Q: The target is a PadR family transcriptional regulator from Micrococcales.

Target sequence: MTIDWVSELTRAALPRAILTVLSTQQQHGYAMLELLKRHGFERIKGGTLYPLLRRLEEQGLVGHSWEHDASGPGRKVFSLTLLGHEELERSTLAWNHMTDTLASLRTGHQDIS

Starting minibinder: MSLSEEERRHARRVERYMRLFVSQMRNHRGASEEEWRETARQSKNVVYRLIARAARETGDPEMFRELDAMLRRVVREIEREYRQ

Here is the predicted structure of the unmutated complex.
Amino acid sequence: MTIDWVSELTRAALPRAILTVLSTQQQHGYAMLELLKRHGFERIKGGTLYPLLRRLEEQGLVGHSWEHDASGPGRKVFSLTLLGHEELERSTLAWNHMTDTLASLRTGHQDIS
Amino acid sequence: MSLSEEERRHARRVERYMRLFVSQMRNHRGASEEEWRETARQSKNVVYRLIARAARETGDPEMFRELDAMLRRVVREIEREYRQ
């Protein structure tokens, strides 16, 4: 039995990945799905993405607005709130800390670092 | 006054969030007034917490006063633009 490390790390990283995408520009849900697939989240589906976006909205980390054109119904556009920006910073620190922790277990008390 | 490196770091972070605050509220004009005002309130509170943290960590009450005055000006600007 082999651990699917890509799947495990992808699952852990997905909330942060969403915040990261939205930190650069607002996005429609389908555009976000395609962007995430293109950048290494190849197996992600709408059934995973949209419930997570809703949860992030409920937490106040993600907001939305409506984009309308003259001929169609409005489309929901997701954006990062200021709380979301703050949480992205916190998650980045947490991710880096975990990386350092794993490295320290390998090297112990190495003085040369 | 010459600011310490720590003070400059805090000021840059607070100013970045103030710019994000302005940009967010401009992009949020399509929301209902209730939603717009709740978003503005939450965003103001985030920036205020950053200002309070900056003052606490640097021990500089003048920094708090200056950044707080800045936030008050930003809030007035955001409100003025919303009413236009």
């Amino acid at each position: 039995m082999t651990i699917d490390w890509v799947s495990e790390l992808t699952r852990a990283a997905l909330p942060r990945a969403i915040l990261t995408v939205l930190s650069t520009q607002q996005q429609h849900g389908y555009a976000m799905l395609e962007l995430l697939k293109r950048h290494g989240f190849e197996r992600i589906k709408g059934g995973t993405l949209y419930p997570l976006l809703r949860r992030l909205e409920e937490q106040g980390l993600v907001g939305h607005s409506w984009e309308h054109d003259a001929s169609g119904p409005g489309r929901k556009v997701f954006s990062l709130t200021l709380l979301g920006h703050e949480e992205l910073e916190r998650s980045t620190l947490a991710w880096n800390h975990m990386t350092d922790t794993l490295a320290s277990l390998r090297t112990g008390h190495q003085d040369i670092s | 006054m010459s600011l310490s490196e720590e003070e400059r770091r805090h000021a840059r972070r607070v100013e970045r969030y103030m710019r994000l605050f302005v940009s967010q509220m401009r992009n949020h004009r399509g929301a209902s007034e209730e939603e717009w005002r709740e978003t503005a309130r939450q965003s103001k509170n985030v920036v205020y917490r950053l200002i309070a943290r900056a003052a606490r960590e640097t021990g500089d009450p003048e920094m708090f006063r200056e950044l707080d005055a800045m936030l008050r000006r930003v809030v007035r600007e955001i409100e003025r633009e919303y009413r236009q």

All structures and outcomes here are predicted rather than measured, and real binding may differ.

What happens with Arg13→Asn, Tyr17→Phe and Asn27→Leu in the binder's first helix?

A: This design is predicted to impair binding. Arg13's salt bridge to target Glu89 becomes a neutral residue's hydrogen bond. Phe17 still rests against target Leu82, His85 and Glu86, but loses tyrosine's contact with Glu89 and its hydrogen bonds to the target backbone. Leu27 only grazes the target. The cost cannot be assigned to any one replacement.

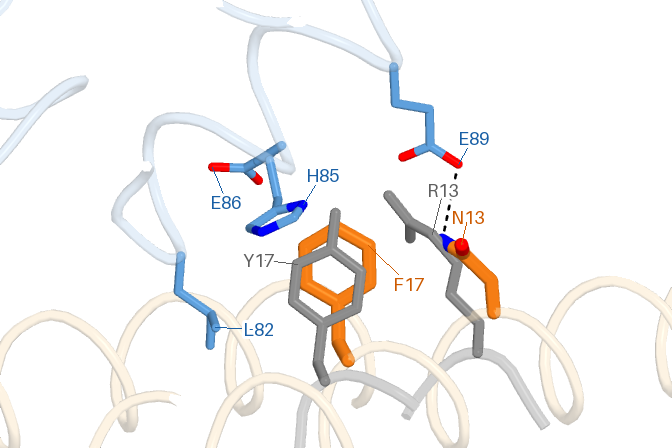
Tyr17→Phe and Arg13→Asn, with old side chains gray, new ones orange, and target Leu82, His85, Glu86 and Glu89 blue. Here and below, any dashes link polar atoms that lie close in one sampled model; some don't hold up in repeat predictions, and the text doesn't count them.

Q: How about Tyr17→Arg, Leu20→Ala and Leu50→Met on the starting design?

A: Binding is predicted to be severely impaired. No reliable placement emerges, so the new contacts are unknown. Tyr17 and Leu20 originally cover target Leu82 and His85, and a flexible charged chain and a methyl group probably cover them poorly. Leu50 has little contact to lose.

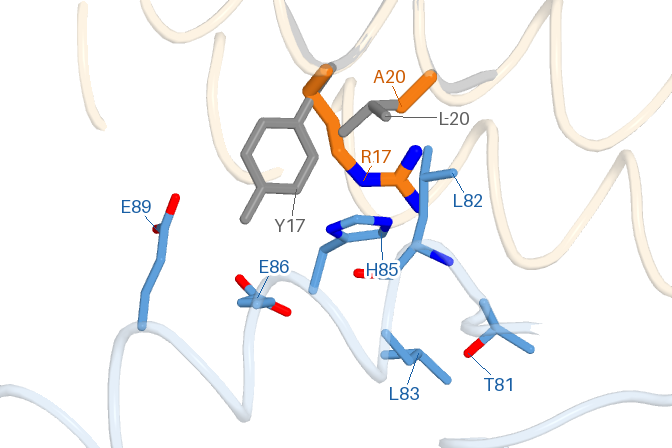
Tyr17→Arg and Leu20→Ala, overlaid on the earlier pose, by target Leu82, His85, Glu86 and Glu89.

Q: And Arg13→Pro with Leu20→Phe?

A: The pair is predicted to impair binding. The binder sits differently: Pro13 meets target Leu83 in place of arginine's salt bridge to Glu89, while position 20 moves from target Leu82 and His85 to Gly63 and Thr81. Proline's tendency to disrupt helices or phenylalanine's bulk could drive the shift.

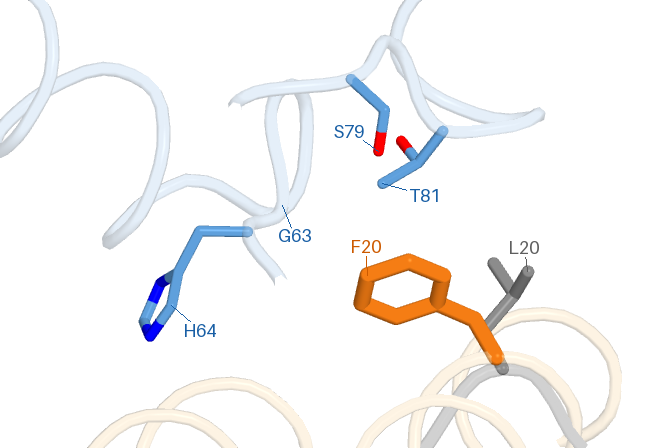
Leu20→Phe, with the old binder overlaid on the new pose, by target Gly63, His64, Ser79 and Thr81.

Q: What do Tyr17→Lys and Leu50→His do?

A: They are predicted to impair binding greatly, leaving the binder's position uncertain. Lysine might seem suited to target Glu86 and Glu89, but it lacks the broad ring that Tyr17 lays against their helix. That probably matters more than Leu50's faint contact with target Glu86.

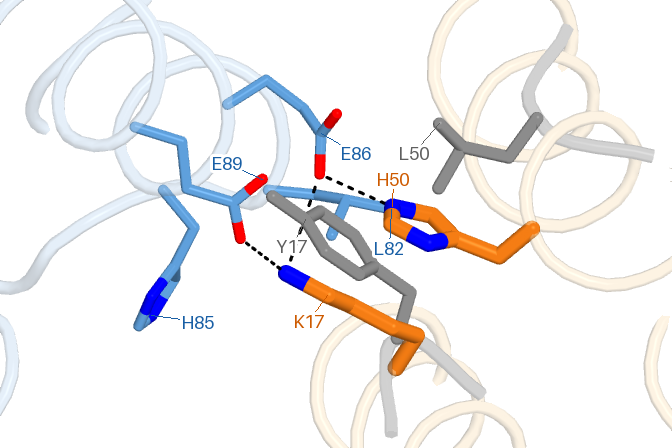
Tyr17→Lys and Leu50→His by target Leu82, His85, Glu86 and Glu89.

Q: What about Leu20→Trp, Phe21→Leu and Arg49→Lys?

A: A large impairment is predicted, with no dependable docking. Leu20 and Phe21 originally lean on target Leu82, and Arg49, in the binder's second helix, pairs with target Glu86. The replacements preserve hydrophobicity or charge, which suggests that shape and reach matter too.

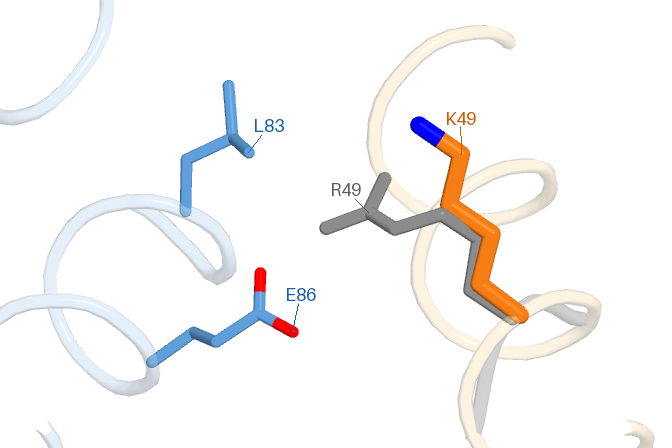
Arg49→Lys, overlaid on the earlier pose, by target Leu83 and Glu86.

Q: How do Arg16→Asn, Tyr17→Asn and Arg49→Met fare?

A: They are predicted to impair binding sharply, and no clear arrangement emerges. Neutral side chains cannot reproduce the salt bridges from Arg16 to target Glu89 and Arg49 to target Glu86. Small, polar Asn17 also offers much less packing surface than tyrosine.

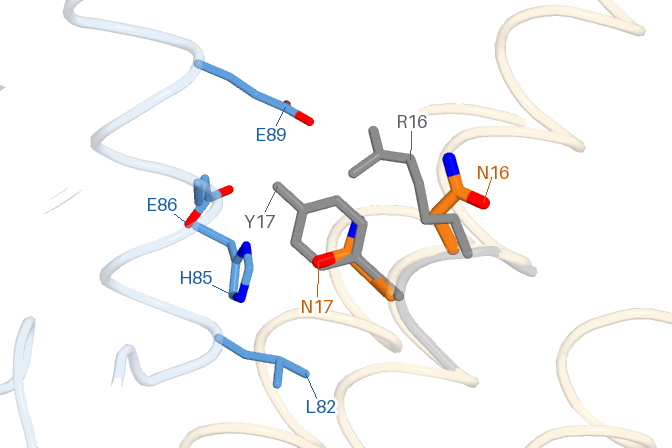
Tyr17→Asn and Arg16→Asn, overlaid on the earlier pose, by target Leu82, His85, Glu86 and Glu89.

Q: And Arg16→Asn, Tyr17→Lys and His28→Trp?

A: Predicted binding is heavily impaired, and the new contacts cannot be trusted. Losing Arg16's salt bridge and Tyr17's ring plausibly loosens the hold around target Glu89. His28 originally just brushes target His64, and tryptophan's own effect there is unclear.

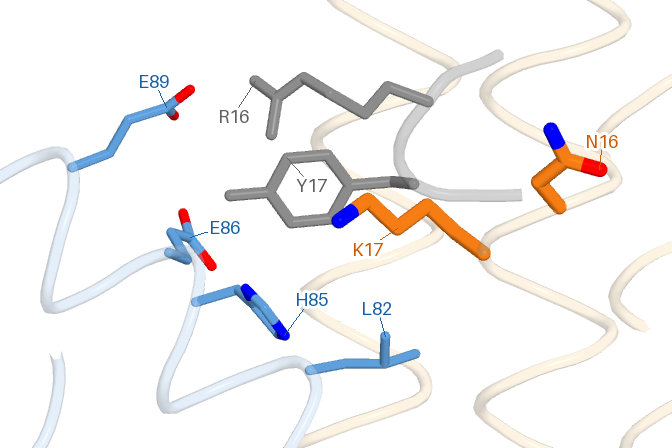
Tyr17→Lys and Arg16→Asn by target Leu82, His85, Glu86 and Glu89.

Q: What follows from Arg16→Tyr and Arg49→Leu?

A: This design is predicted to impair binding severely. It finds no convincing position even with Tyr17 intact, suggesting that the arginines' attraction to target Glu89, Glu86 or both is important.

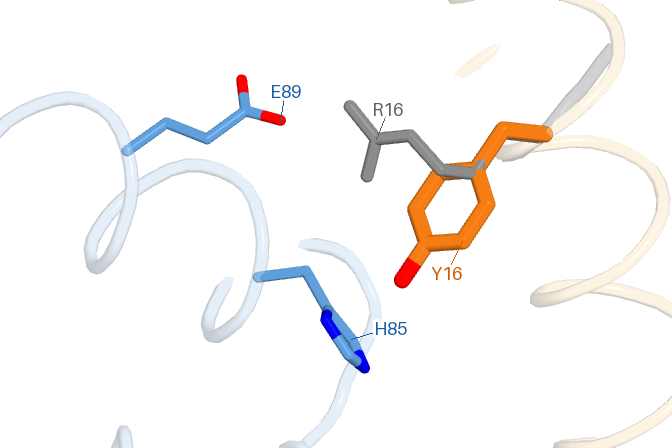
Arg16→Tyr, overlaid on the earlier pose, by target His85 and Glu89.

Q: What of Phe21→Lys, Ser43→Asp and Arg49→Trp?

A: The prediction is greatly impaired binding, with uncertain docking. Phe21 and Ser43 originally touch target Leu82, whose oily side chain may sit badly beside the new charges. Tryptophan also cannot supply Arg49's salt bridge to target Glu86.

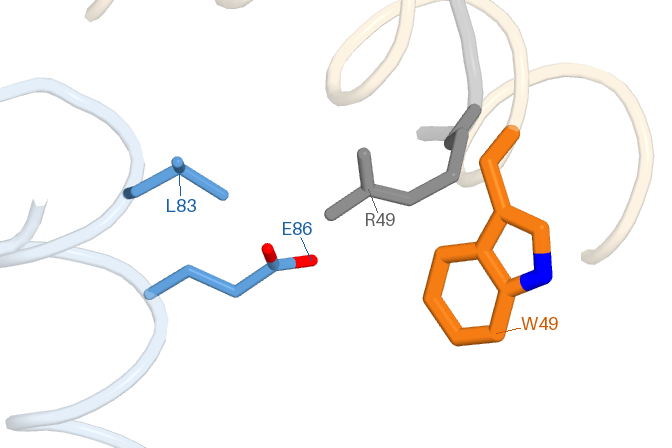
Arg49→Trp, overlaid on the earlier pose, by target Leu83 and Glu86.

Q: How about Tyr17→Met, Phe21→Asn and Arg49→Gln?

A: Together they are predicted to impair binding strongly, and the complex is poorly defined. They remove the aromatic rings around target Leu82 along with the positive charge facing target Glu86, and either loss could contribute.

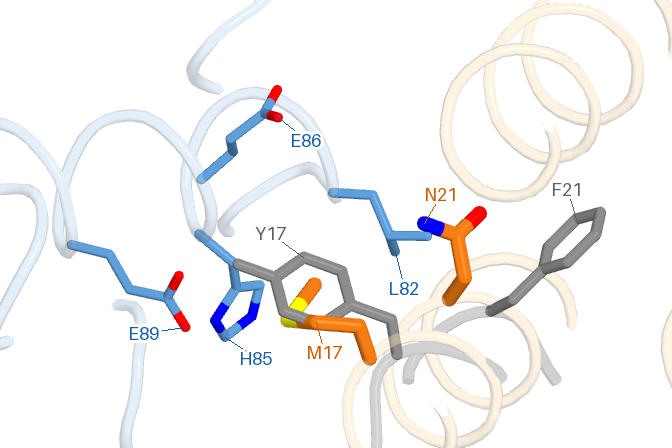
Tyr17→Met and Phe21→Asn, overlaid on the earlier pose, by target Leu82, His85, Glu86 and Glu89.

Q: And Arg16→Glu with Arg49→Leu?

A: Severe impairment is predicted, without a reliable placement. Glu16 would likely repel target Glu89, which arginine attracts, and Leu49 has no charge to offer target Glu86. The starting sequence remains the best design so far.

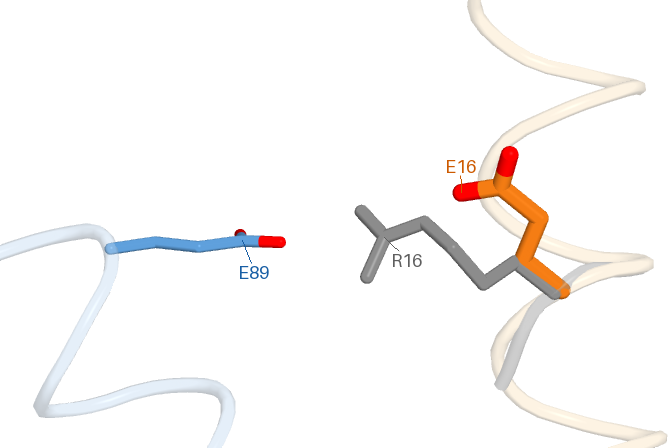
Arg16→Glu, overlaid on the earlier pose, by target Glu89.

Q: What do Tyr17→Phe, Ser43→Glu and Arg53→Glu do?

A: They are predicted to improve binding, and all carry forward into the best design so far. Phe17 gives up tyrosine's hydrogen bonds but keeps its packing against target Leu82, His85, Glu86 and Glu89. Binder Arg13 now lies against that Glu89 as well.

Glu43 keeps serine's contact with target Leu82 and adds a hydrogen bond to its backbone, while binder Gln24 loses its bond there. Leu82 begins a target helix, where exposed backbone NH groups generally welcome a carboxylate. Glu53 brings a negative charge near target Glu86, so it may be a liability that the other replacements outweigh.

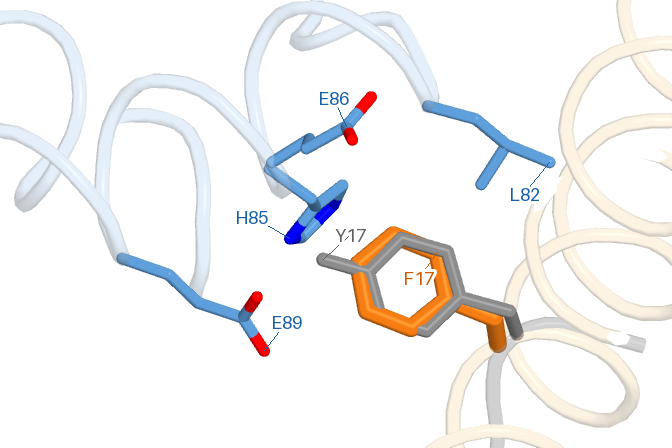
Tyr17→Phe by target Leu82, His85, Glu86 and Glu89.

Q: From that design, what about Phe21→Asp and Glu43→Asp?

A: The pair is predicted to impair binding greatly, leaving the docking unresolved. The shorter Asp43 may not reach the backbone of target Leu82. Phe21 only skims that leucine at this stage, but a charge in its place could disturb the hydrophobic surroundings.

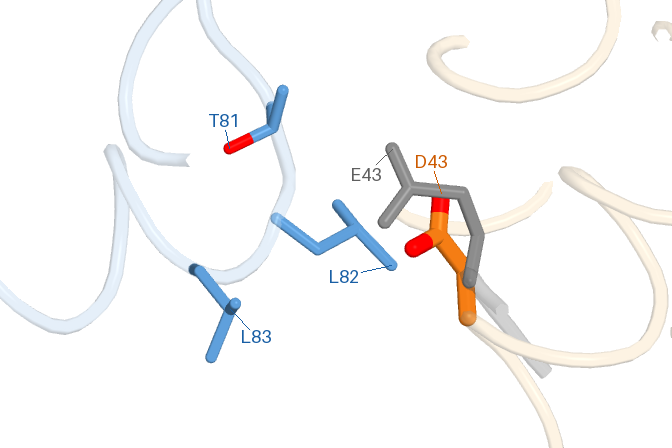
Glu43→Asp, overlaid on the earlier pose, by target Thr81, Leu82 and Leu83.

Q: And Leu20→Lys, Glu43→Lys and Arg49→Ala?

A: Binding is predicted to be sharply impaired, with no trustworthy new contacts. Lys43 cannot accept a hydrogen bond from the target backbone, Lys20 brings charge where leucine covers target Leu82 and His85, and Ala49 cannot pair with target Glu86. Any of these could be responsible.

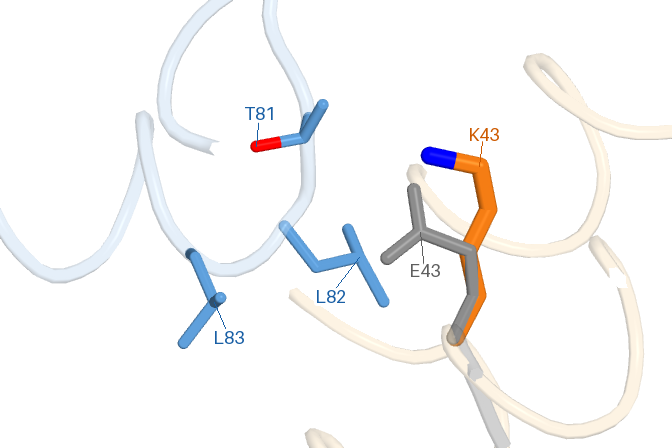
Glu43→Lys, overlaid on the earlier pose, by target Thr81, Leu82 and Leu83.

Q: How do His10→Gln, Thr39→Ser and Glu43→Ser fare?

A: They are predicted to impair binding. Ser43 still touches target Leu82 but lacks the backbone hydrogen bond. Binder Gln24 regains its bond there and Glu53 is no longer near target Glu86, apparently without making up the loss. Positions 10 and 39 have no lasting target contact before or after, which points to Glu43 as useful without isolating it.

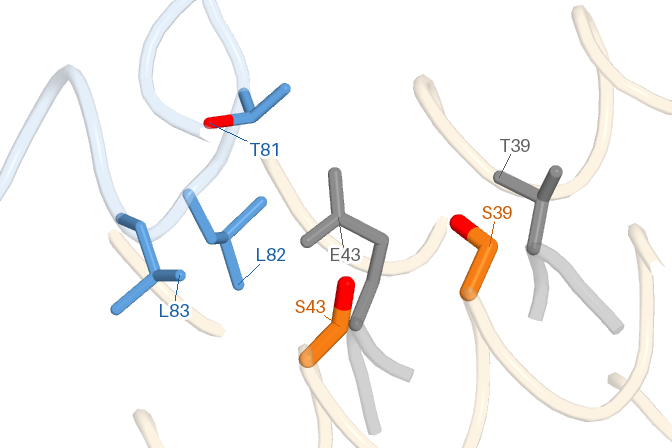
Glu43→Ser and Thr39→Ser with target Thr81, Leu82 and Leu83.

Q: What happens with Gln42→Arg and Lys44→Arg?

A: Improved binding is predicted, and both join the best design so far. Neither the old nor the new side chains at these second-helix positions consistently touch the target, so the contacts do not explain the gain.

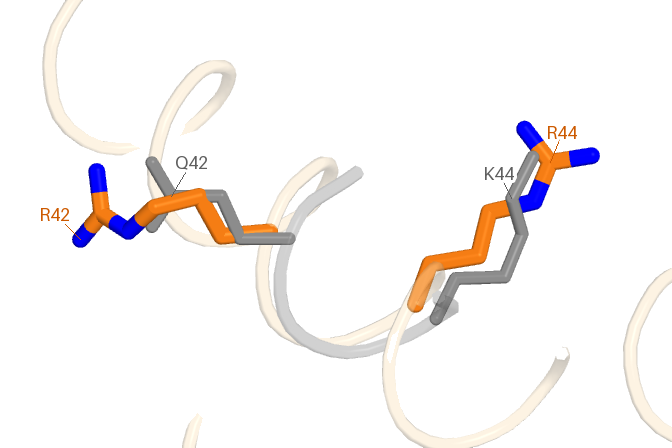
Gln42→Arg and Lys44→Arg, with no target residue near enough to draw.

Q: What about adding Thr39→Ile, Ile51→Ala and Arg80→Glu?

A: This set is predicted to improve binding and becomes the best design so far. None of these positions, in the binder's second and third helices, engages the target before or after. Elsewhere, binder Gln24 gains a hydrogen bond to target Ser79, Asn27 settles against target Gln26, and Glu43 against target Thr81. A subtle adjustment of the helices may underlie this broader interface.

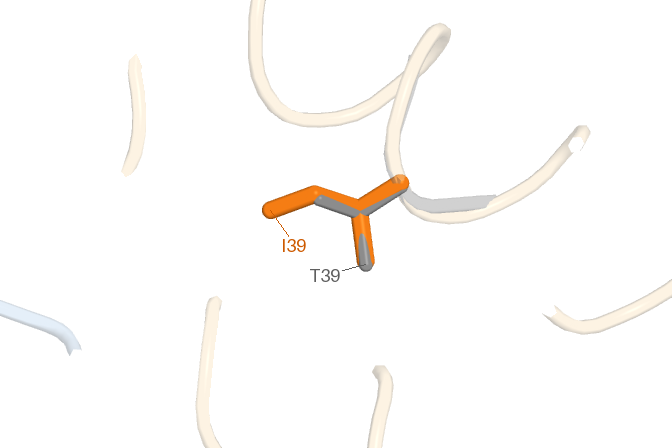
Thr39→Ile, with no target residue near enough to draw.

Q: From there, what do Arg13→Thr, Phe21→Tyr and Arg49→Lys do?

A: They are predicted to impair binding severely. Thr13 loses arginine's hold on target Glu89, and Lys49, though positive, fails to keep the salt bridge to target Glu86. Arginine's longer reach and forked tip may be needed there. Tyr21 still meets target Leu82, but the contacts with target Ser79 and Gln26 disappear.

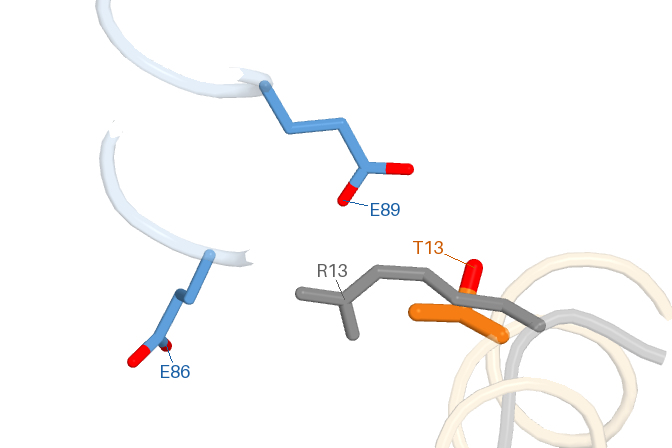
Arg13→Thr by target Glu86 and Glu89.

Q: And Arg13→Gln, Glu43→Met and Val47→Ile?

A: A large impairment is predicted, with no settled placement. Gln13 lacks the charge to pair with target Glu89, and Met43 lacks the carboxylate that bonds to the backbone of target Leu82. These seem likelier causes than enlarging Val47, which hardly reaches that leucine.

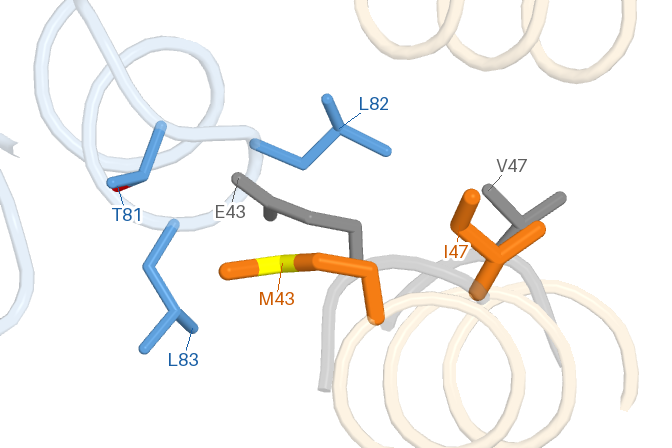
Glu43→Met and Val47→Ile, overlaid on the earlier pose, by target Thr81, Leu82 and Leu83.

Q: Which design is best overall?

A: The one combining Tyr17→Phe, Thr39→Ile, Gln42→Arg, Ser43→Glu, Lys44→Arg, Ile51→Ala, Arg53→Glu and Arg80→Glu. It is predicted to improve binding greatly over the start, and its interface is modelled with confidence.

Its sequence: MSLSEEERRHARRVERFMRLFVSQMRNHRGASEEEWREIARRERNVVYRLAAEAARETGDPEMFRELDAMLRRVVREIEEEYRQ

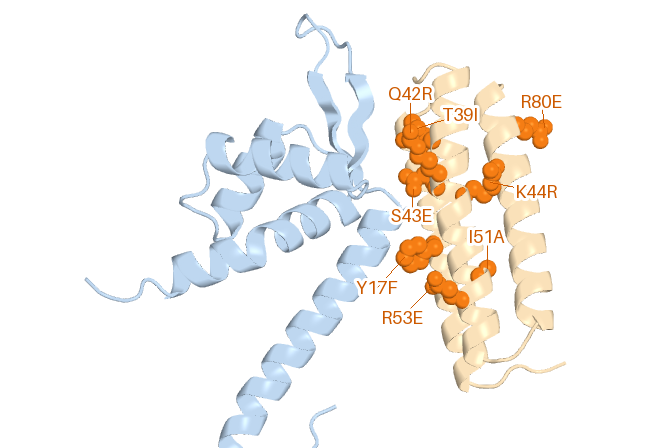
The whole final complex, with the target pale blue, the binder pale orange, and side chains that differ from the start as orange spheres.

Q: What does this target want from a binder?

A: The predictions favor hydrophobic cover for the target helix that starts at Leu82, flanked by positive charges. On the binder, that means an aromatic ring at 17, where the hydroxyl appears dispensable, supported by Leu20, Phe21 and Val46. Arginines are favored at 13 and 16, facing target Glu89, and at 49, facing target Glu86. Glutamate at 43 suits the backbone of target Leu82, while polar Gln24 and Asn27 extend the interface to target Ser79 and Gln26.

The predictions disfavor removing the ring at 17, putting charges at 20 or 21, shortening or neutralizing Glu43, and replacing the interface arginines, even with lysine at 49. Positions away from the target can also help. Because every design combines replacements, these preferences at individual positions remain inferences.